# Redesigning a minibinder against a Nitrospirota GDP-mannose pyrophosphatase

The starting design was a 91-residue minibinder whose N-terminal strand ran between strands of its target, GDP-mannose pyrophosphatase from Nitrospirota, making backbone hydrogen bonds on both sides. Three binder helices covered the adjoining surface. All structures and binding effects here came from computation rather than measurement.

Target sequence: MIHGRGIDDGTVVLIRQFRHAAGGFIYEIPAAKLHPGEDPLRCAARELEEEVGYRASSFELLSSIFTAPGFADGVIHVYKATGLTKGRQQLDHDEVLDVIEMPFSDAMDKVEDGTIRDAKTIVGLQAVYLRTNRG

Starting design: EFLVLFAVPFDFKEFLKGLTKDEEIVEKYSNIIFEKLSGRSSDEILKFSNFLNKFYNKYIEKYKDDEDYEELSEEILKYLIKEFDKFLANQ

Backbone model:
């Protein structure tokens, strides 16, 4: 459990989604694959609203990581979204996910105890933690 | 306050498979892309993803219906790498 780290204990938005590769439900940050020719920020804005029902006015790049060199060839751009307003969730008919809002400290506890195992999610949460605590 | 994080994956092999059906060429150019991104900052890698998308919009849509497209695909990729090197030199 992470205590006394001086983190602003705001609310983080995660999704809980079934993944066959993980053998069950896992916690993830919202994500959408970038299609060829698509602008990343427009993709992020559209897909964020569709998945979790929030609109964002701004995106800050936190990190660009390699997915898994040697197994998967690509990058993941991880953003912090700000300027949030309520939008409209539009899931595909075969999508089953829950939007989970929890304190940032609870999310970091889940990273520490292994409840959160998704790489891009851990990277995003830890990037926010590092920026808050190294400053 | 709300913290919302969002991930945008970009798969180099999927991008290259939009350009050619030759799996050896896909593997070759995926490796070239990784090599060129080695040691680059997150901002530079994001700019590269944007460069690939602009290249796709400019060149692939132009040639995708050409009867000789598959024969041209590696020449198009060689041109991509040449333009990518210019892009990196100017960052």
């Amino acid at each position: 459990m992470i205590h006394g780290r001086g983190i602003d204990d705001g609310t983080v938005v995660l999704i809980r989604q079934f993944r066959h590769a993980a053998g069950g439900f896992i916690y993830e940050i919202p994500a959408a694959k970038l299609h060829p020719g698509e602008d990343p920020l427009r993709c992020a804005a559209r897909e964020l609203e569709e998945e979790v029902g929030y609109r964002a006015s701004s995106f800050e790049l936190l990190s660009s990581i390699f997915t898994a060199p040697g197994f998967a060839d690509g990058v993941i751009h991880v953003y912090k979204a700000t300027g949030l307003t309520k939008g409209r969730q539009q899931l595909d008919h075969d999508e089953v996910l829950d939007v989970i809002e929890m304190p940032f400290s609870d999310a970091m506890d889940k990273v520490e105890d292994g409840t959160i195992r998704d790489a891009k999610t851990i990277v995003g949460l830890q990037a926010v933690y590092l920026r808050t605590n190294r400053g | 306050e709300f913290l919302v994080l969002f991930a945008v994956p970009f798969d180099f092999k999927e991008f290259l498979k939009g350009l050619t059906k030759d799996e050896e060429i896909v593997e070759k150019y995926s490796n070239i892309i990784f090599e060129k991104l080695s040691g680059r900052s997150s901002d530079e890698i994001l700019k590269f993803s944007n460069f690939l998308n602009k290249f796709y919009n400019k060149y692939i849509e132009k040639y995708k219906d050409d009867e000789d497209y598959e024969e041209l695909s590696e020449e198009i990729l060689k041109y991509l790498i040449k333009e990518f090197d210019k892009f990196l030199a100017n960052q």

## Trial 1: F2Q

Binder Phe2, early in the strand, rested against target Thr11 and Glu101. With glutamine there, predicted binding was essentially unchanged. Gln2 hydrogen-bonded to target Tyr54 and Glu101 and touched Val13 and Leu84, perhaps offsetting hydrophobic contacts lost by binder Leu3. Phe2 stayed.

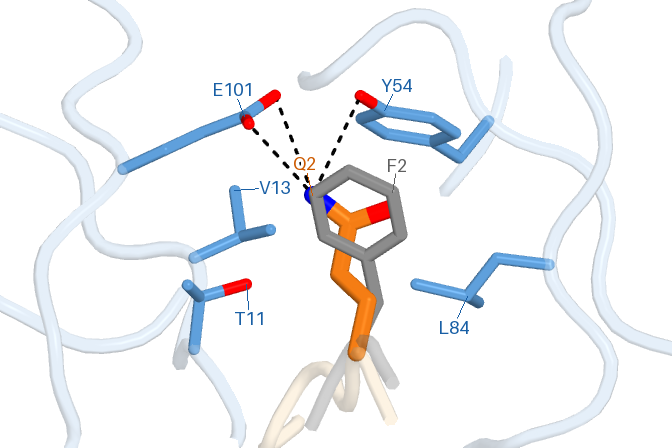
F2Q beside target Thr11, Tyr54 and Glu101, with the old side chain gray, the new one orange and target residues blue. Here and below, any dashes link polar atoms that lie close in one sampled model; the text counts only contacts that most of the models share.

## Trial 2: A7L and S42E

Binder Ala7, in the strand, sat against target Ile29, Ala31 and Lys120, while Ser42 in the third helix hydrogen-bonded with target Ser64. The calculation strongly disfavored the pair, and it was dropped. No reliable bound arrangement emerged. Both replacements enlarged small, closely held residues, so crowding was plausible at either site.

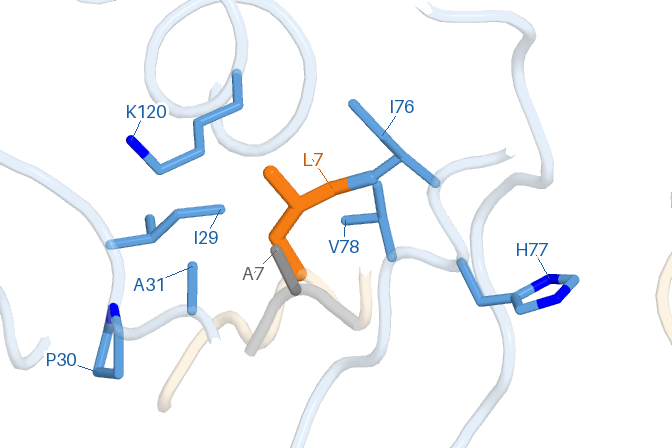
A7L among target Ile29, Ala31 and Lys120.

## Trial 3: L3F

In the binder strand, Leu3 paired its backbone with target Thr11 and Val13 and laid its side chain against Val12, Lys80, Phe104 and Val128. Phenylalanine was predicted to improve binding and entered the working design. It kept those contacts and added packing against Thr11, probably filling this largely hydrophobic patch more completely.

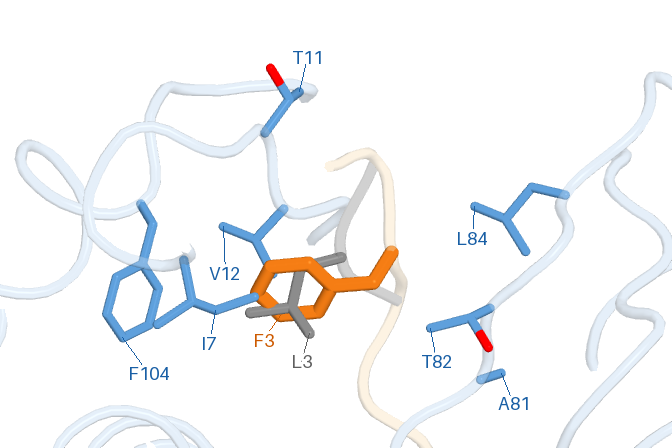
L3F near target Thr11, Val12 and Phe104.

## Trial 4: L5W

Binder Leu5 pointed from the strand toward target Ile29, Lys80 and the helix bearing Gly124, Leu125 and Val128. Tryptophan scored far below the working design and was discarded. It reached further target residues and hydrogen-bonded to the Gly124 backbone, but binder Phe3 lost target Thr11 and Val128. The ring was probably too bulky, whatever contacts it added.

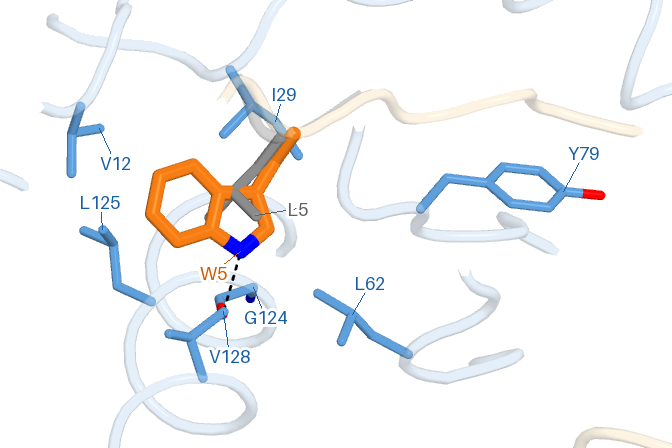
L5W with target Ile29, Gly124, Leu125 and Val128.

## Trial 5: I45F and L46A

In the binder's third helix, Ile45 touched target Ser64 and Val75, and Leu46 covered Leu61, His77 and Tyr79. Together the replacements were expected to reduce affinity, so neither was kept. Ala46 retained only Leu61, while Phe45 reached target Phe66, which binder Leu37 no longer touched. Lost packing, crowding or both could have been responsible.

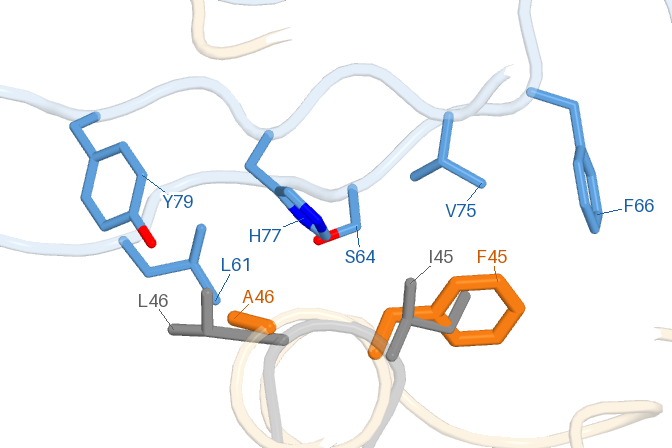
I45F and L46A facing target Leu61, Phe66, His77 and Tyr79.

## Trial 6: K13R

Lys13, in the binder's first helix, formed a salt bridge with target Asp73. Arginine scored level with it and was not adopted. The bridge persisted, suggesting that either positive side chain served this acidic loop residue.

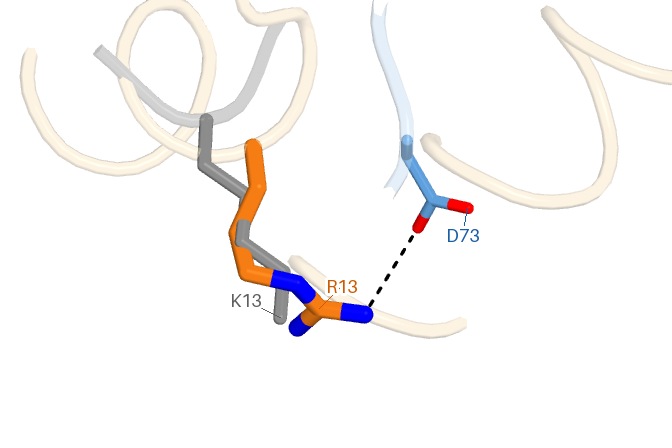
K13R next to target Asp73.

## Trial 7: F2P

In the working design, binder Phe2 lay against target Thr11, Val13, Tyr54, Leu84 and Glu101. Proline made little difference to predicted binding, and Phe2 remained. Pro2 only grazed the target, and binder Glu1 lost its backbone hydrogen bond to target Thr11. Apparently this end of the strand contributed less than its contacts implied.

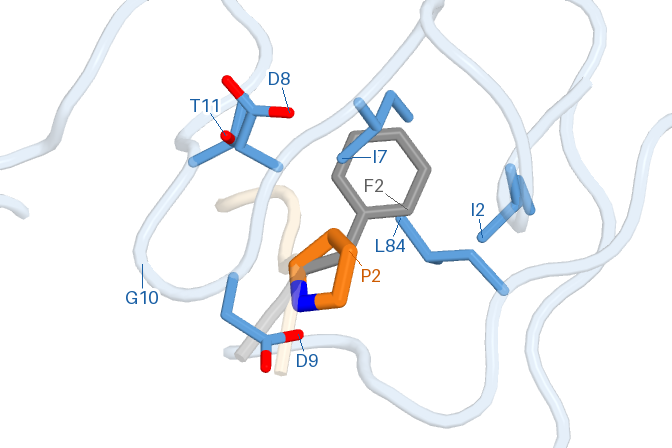
F2P near target Gly10, Thr11 and Leu84.

## Trial 8: F2K and F12P

Binder Phe2, on the patch around target Tyr54, was replaced along with first-helix Phe12, which touched target Asp73, Gly74 and Val75 and made a backbone hydrogen bond with Asp73. The calculation disfavored this variant, and it was set aside. Lys2 gained a salt bridge to target Glu101, but Pro12, which has no amide hydrogen, lost the backbone bond and most of the packing. Given the tolerance at position 2, proline was the likelier cause, though it was not tested alone.

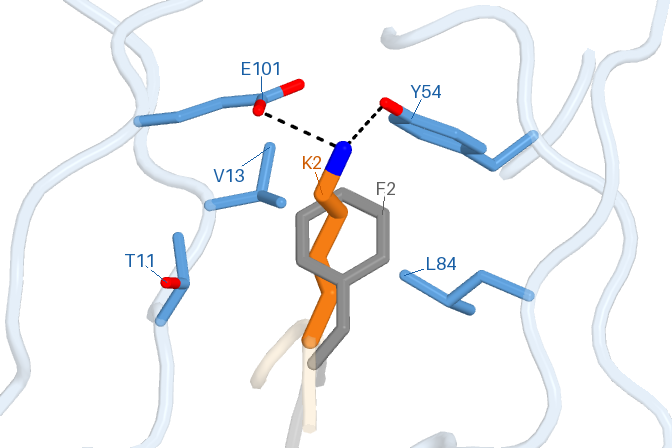
F2K with target Tyr54, Leu84 and Glu101.

## Trial 9: F3Y

Binder Phe3 occupied the patch formed by target Thr11, Val12, Lys80, Phe104 and Val128. Tyrosine was neither favored nor disfavored by the calculation, so phenylalanine stayed. Tyr3 kept the backbone pairing and most of the packing but lost Phe104. The ring seemed to be what counted, since the hydroxyl found no target partner.

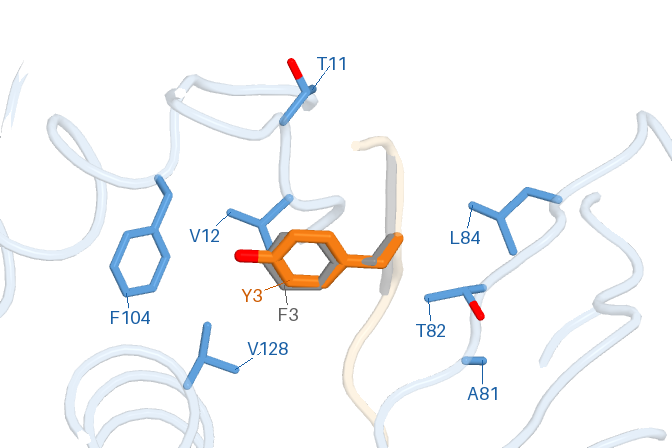
F3Y beside target Val12, Phe104 and Val128.

## Trial 10: L5Y and S49Y

Binder Leu5 nestled between target Ile29 and Leu125, and third-helix Ser49 hydrogen-bonded to target His77. The two tyrosines were predicted to impair binding severely and were rejected. The binder could not be placed with any certainty. Crowding at position 5 would fit the tryptophan result, but Tyr49 might also have been too large.

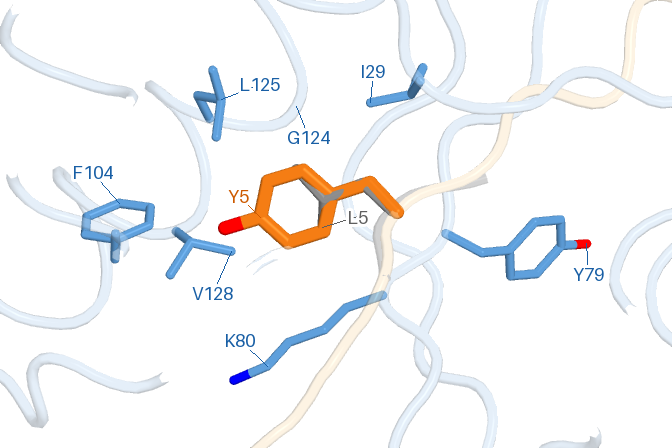
L5Y among target Ile29, Gly124, Leu125 and Val128.

## Trial 11: F6I and D43E

Mid-strand, binder Phe6 contacted target Pro30, Ala31, Ala32, Ala44, Glu47 and Leu48, whereas third-helix Asp43 only brushed Leu61. This pair scored above the working design and was carried forward. Ile6 kept Ala44, Leu48 and the backbone bond to target Tyr79, and binder Val8 gained target Cys43 and Ala44. Glu43 remained peripheral. A smaller, β-branched residue may have let the strand settle better, but the replacements were not separated.

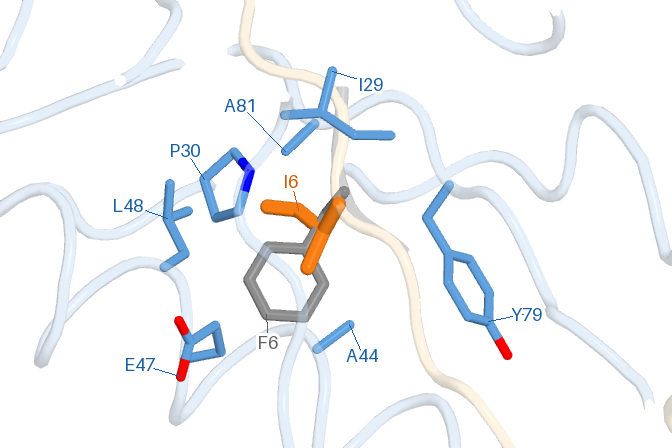
F6I facing target Pro30, Ala44, Glu47 and Leu48.

## Trial 12: V4T

The strand's Val4 touched target Val13, Pro30, Leu48 and Leu84 and paired with the Ala81 backbone. Threonine left expected affinity about where it was, and valine was retained. Similar in shape, Thr4 kept most of the packing and hydrogen-bonded to the Val13 backbone, which may have compensated for burying a hydroxyl.

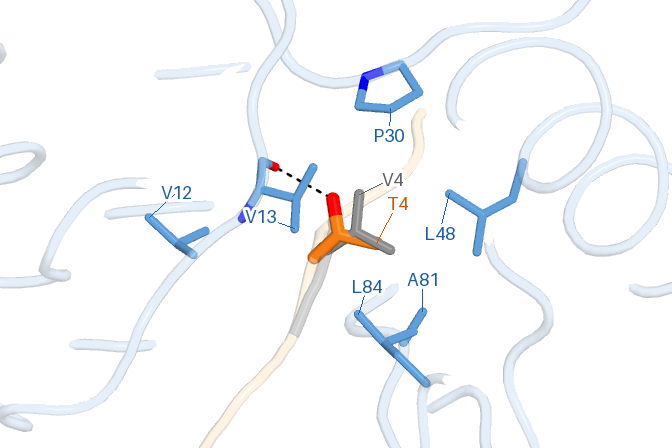
V4T among target Val13, Leu48 and Leu84.

## Trial 13: I45Y

Binder Ile45 sat in the third helix against target Ser64 and Val75. A large drop in affinity was predicted for tyrosine, which was not kept. Tyr45 traded Ser64 for target Phe66, and binder Leu37 lost its Phe66 contact, just as in the variant carrying Phe45. An aromatic ring here probably disturbed the seating of the neighboring helix.

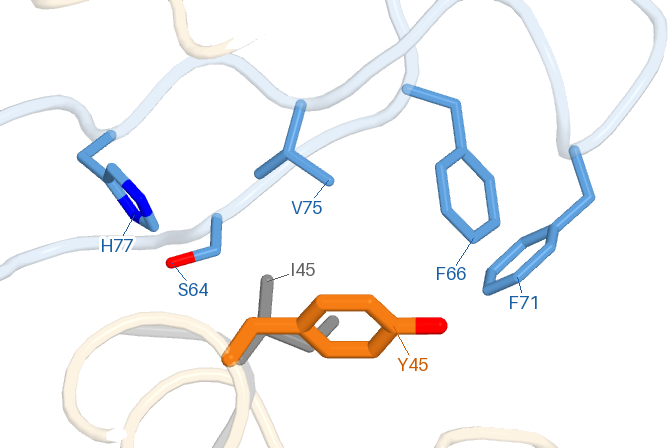
I45Y with target Ser64, Phe66 and Val75.

## Trial 14: P9D

Late in the binder strand, Pro9 made only glancing contact with target Ala32, Leu34, Val75 and Ile76. The calculation favored aspartate, which joined the working design. Asp9 formed backbone hydrogen bonds with Ala32 and Leu34 and leaned on Ile76. With no salt bridge evident, the gain probably came from supplying the backbone amide hydrogen that proline lacks.

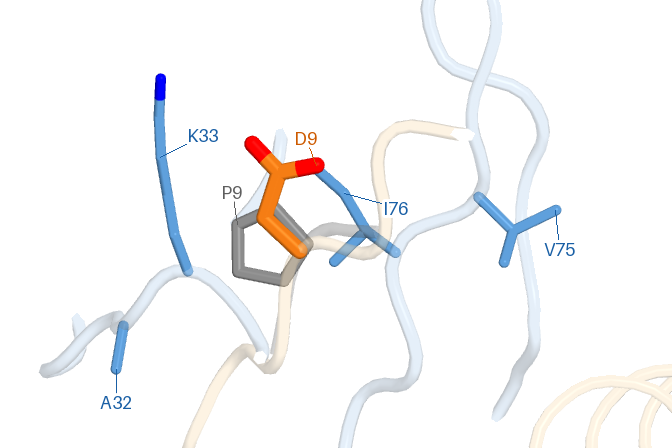
P9D between target Ala32, Lys33, Val75 and Ile76.

## Trial 15: S30E and S49E

Binder Ser30, in the second helix, hydrogen-bonded to target Asp73, as third-helix Ser49 did to His77. The glutamates scored below the working design, so both serines stayed. Glu49 preserved its bond, but Glu30 lost its own and put negative charge near Asp73. Repulsion was a reasonable suspect, although binder Val8 and Phe10 also lost packing and neither replacement was tried alone.

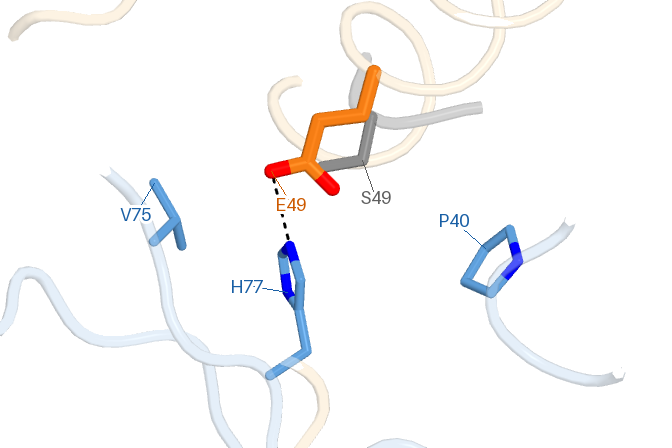
S49E near target Pro40, Val75 and His77.

## Trial 16: L37M and N50V

Second-helix Leu37 of the binder touched target Phe66, and third-helix Asn50 touched Pro40. The replacements were expected to enhance affinity, and both were adopted. Met37 and Val50 kept the same partners, so the contacts did not explain the gain. Valine may have suited the nonpolar proline ring, or flexible methionine may have fitted Phe66 more closely.

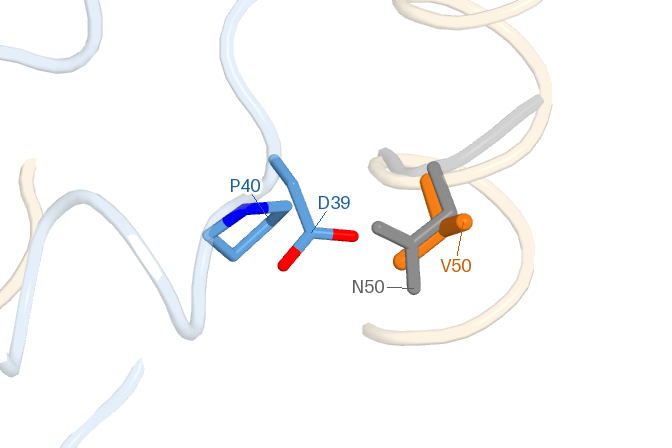
N50V beside target Asp39 and Pro40.

## Trial 17: F34Y

Phe34, in the binder's second helix, lay against target Phe66 and Pro69. Tyrosine scored about the same and was not taken up. It kept both contacts without adding a hydrogen bond to the target, so either ring appeared adequate.

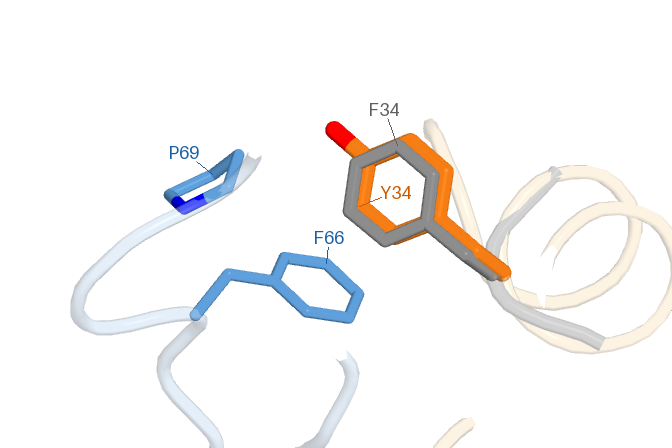
F34Y against target Phe66 and Pro69.

## The final design and what the target wants

The best design was the one from trial 16, carrying L3F, F6I, P9D, L37M, D43E and N50V. It scored far above the start, with a confidently predicted interface.

Final design: EFFVLIAVDFDFKEFLKGLTKDEEIVEKYSNIIFEKMSGRSSEEILKFSVFLNKFYNKYIEKYKDDEDYEELSEEILKYLIKEFDKFLANQ

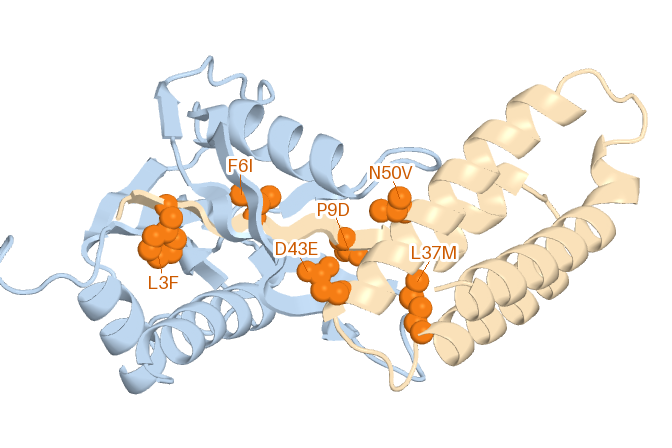
The whole final complex, with the target pale blue, the binder pale orange and side chains that differ from the start as orange spheres.

Above all, the predictions favored a binder strand with backbone pairing from position 3 through position 10, including a residue at 9 able to donate a backbone hydrogen bond. Its side chains were best matched to the space available: an aromatic at 3 near target Phe104, valine or threonine at 4, and leucine at 5. Ile6 was favored as part of a pair, and Ala7 remained small. Position 2 was permissive.

On the binder helices, the favored design held hydrophobic residues at 34 and 37 against target Phe66, Ile45 against Val75, Leu46 across Leu61 and Tyr79, and Val50 against Pro40. Serines at 42 and 49 supplied hydrogen bonds to target Ser64 and His77. Target Asp73 was met by the Phe12 backbone, a positive residue at 13 and Ser30.

The predictions argued most clearly against tryptophan at binder position 5 and tyrosine at 45. Paired replacements gave less certain warnings against enlarging 7, 42 or 49, shrinking 46, placing proline at 12, or adding negative charge near target Asp73.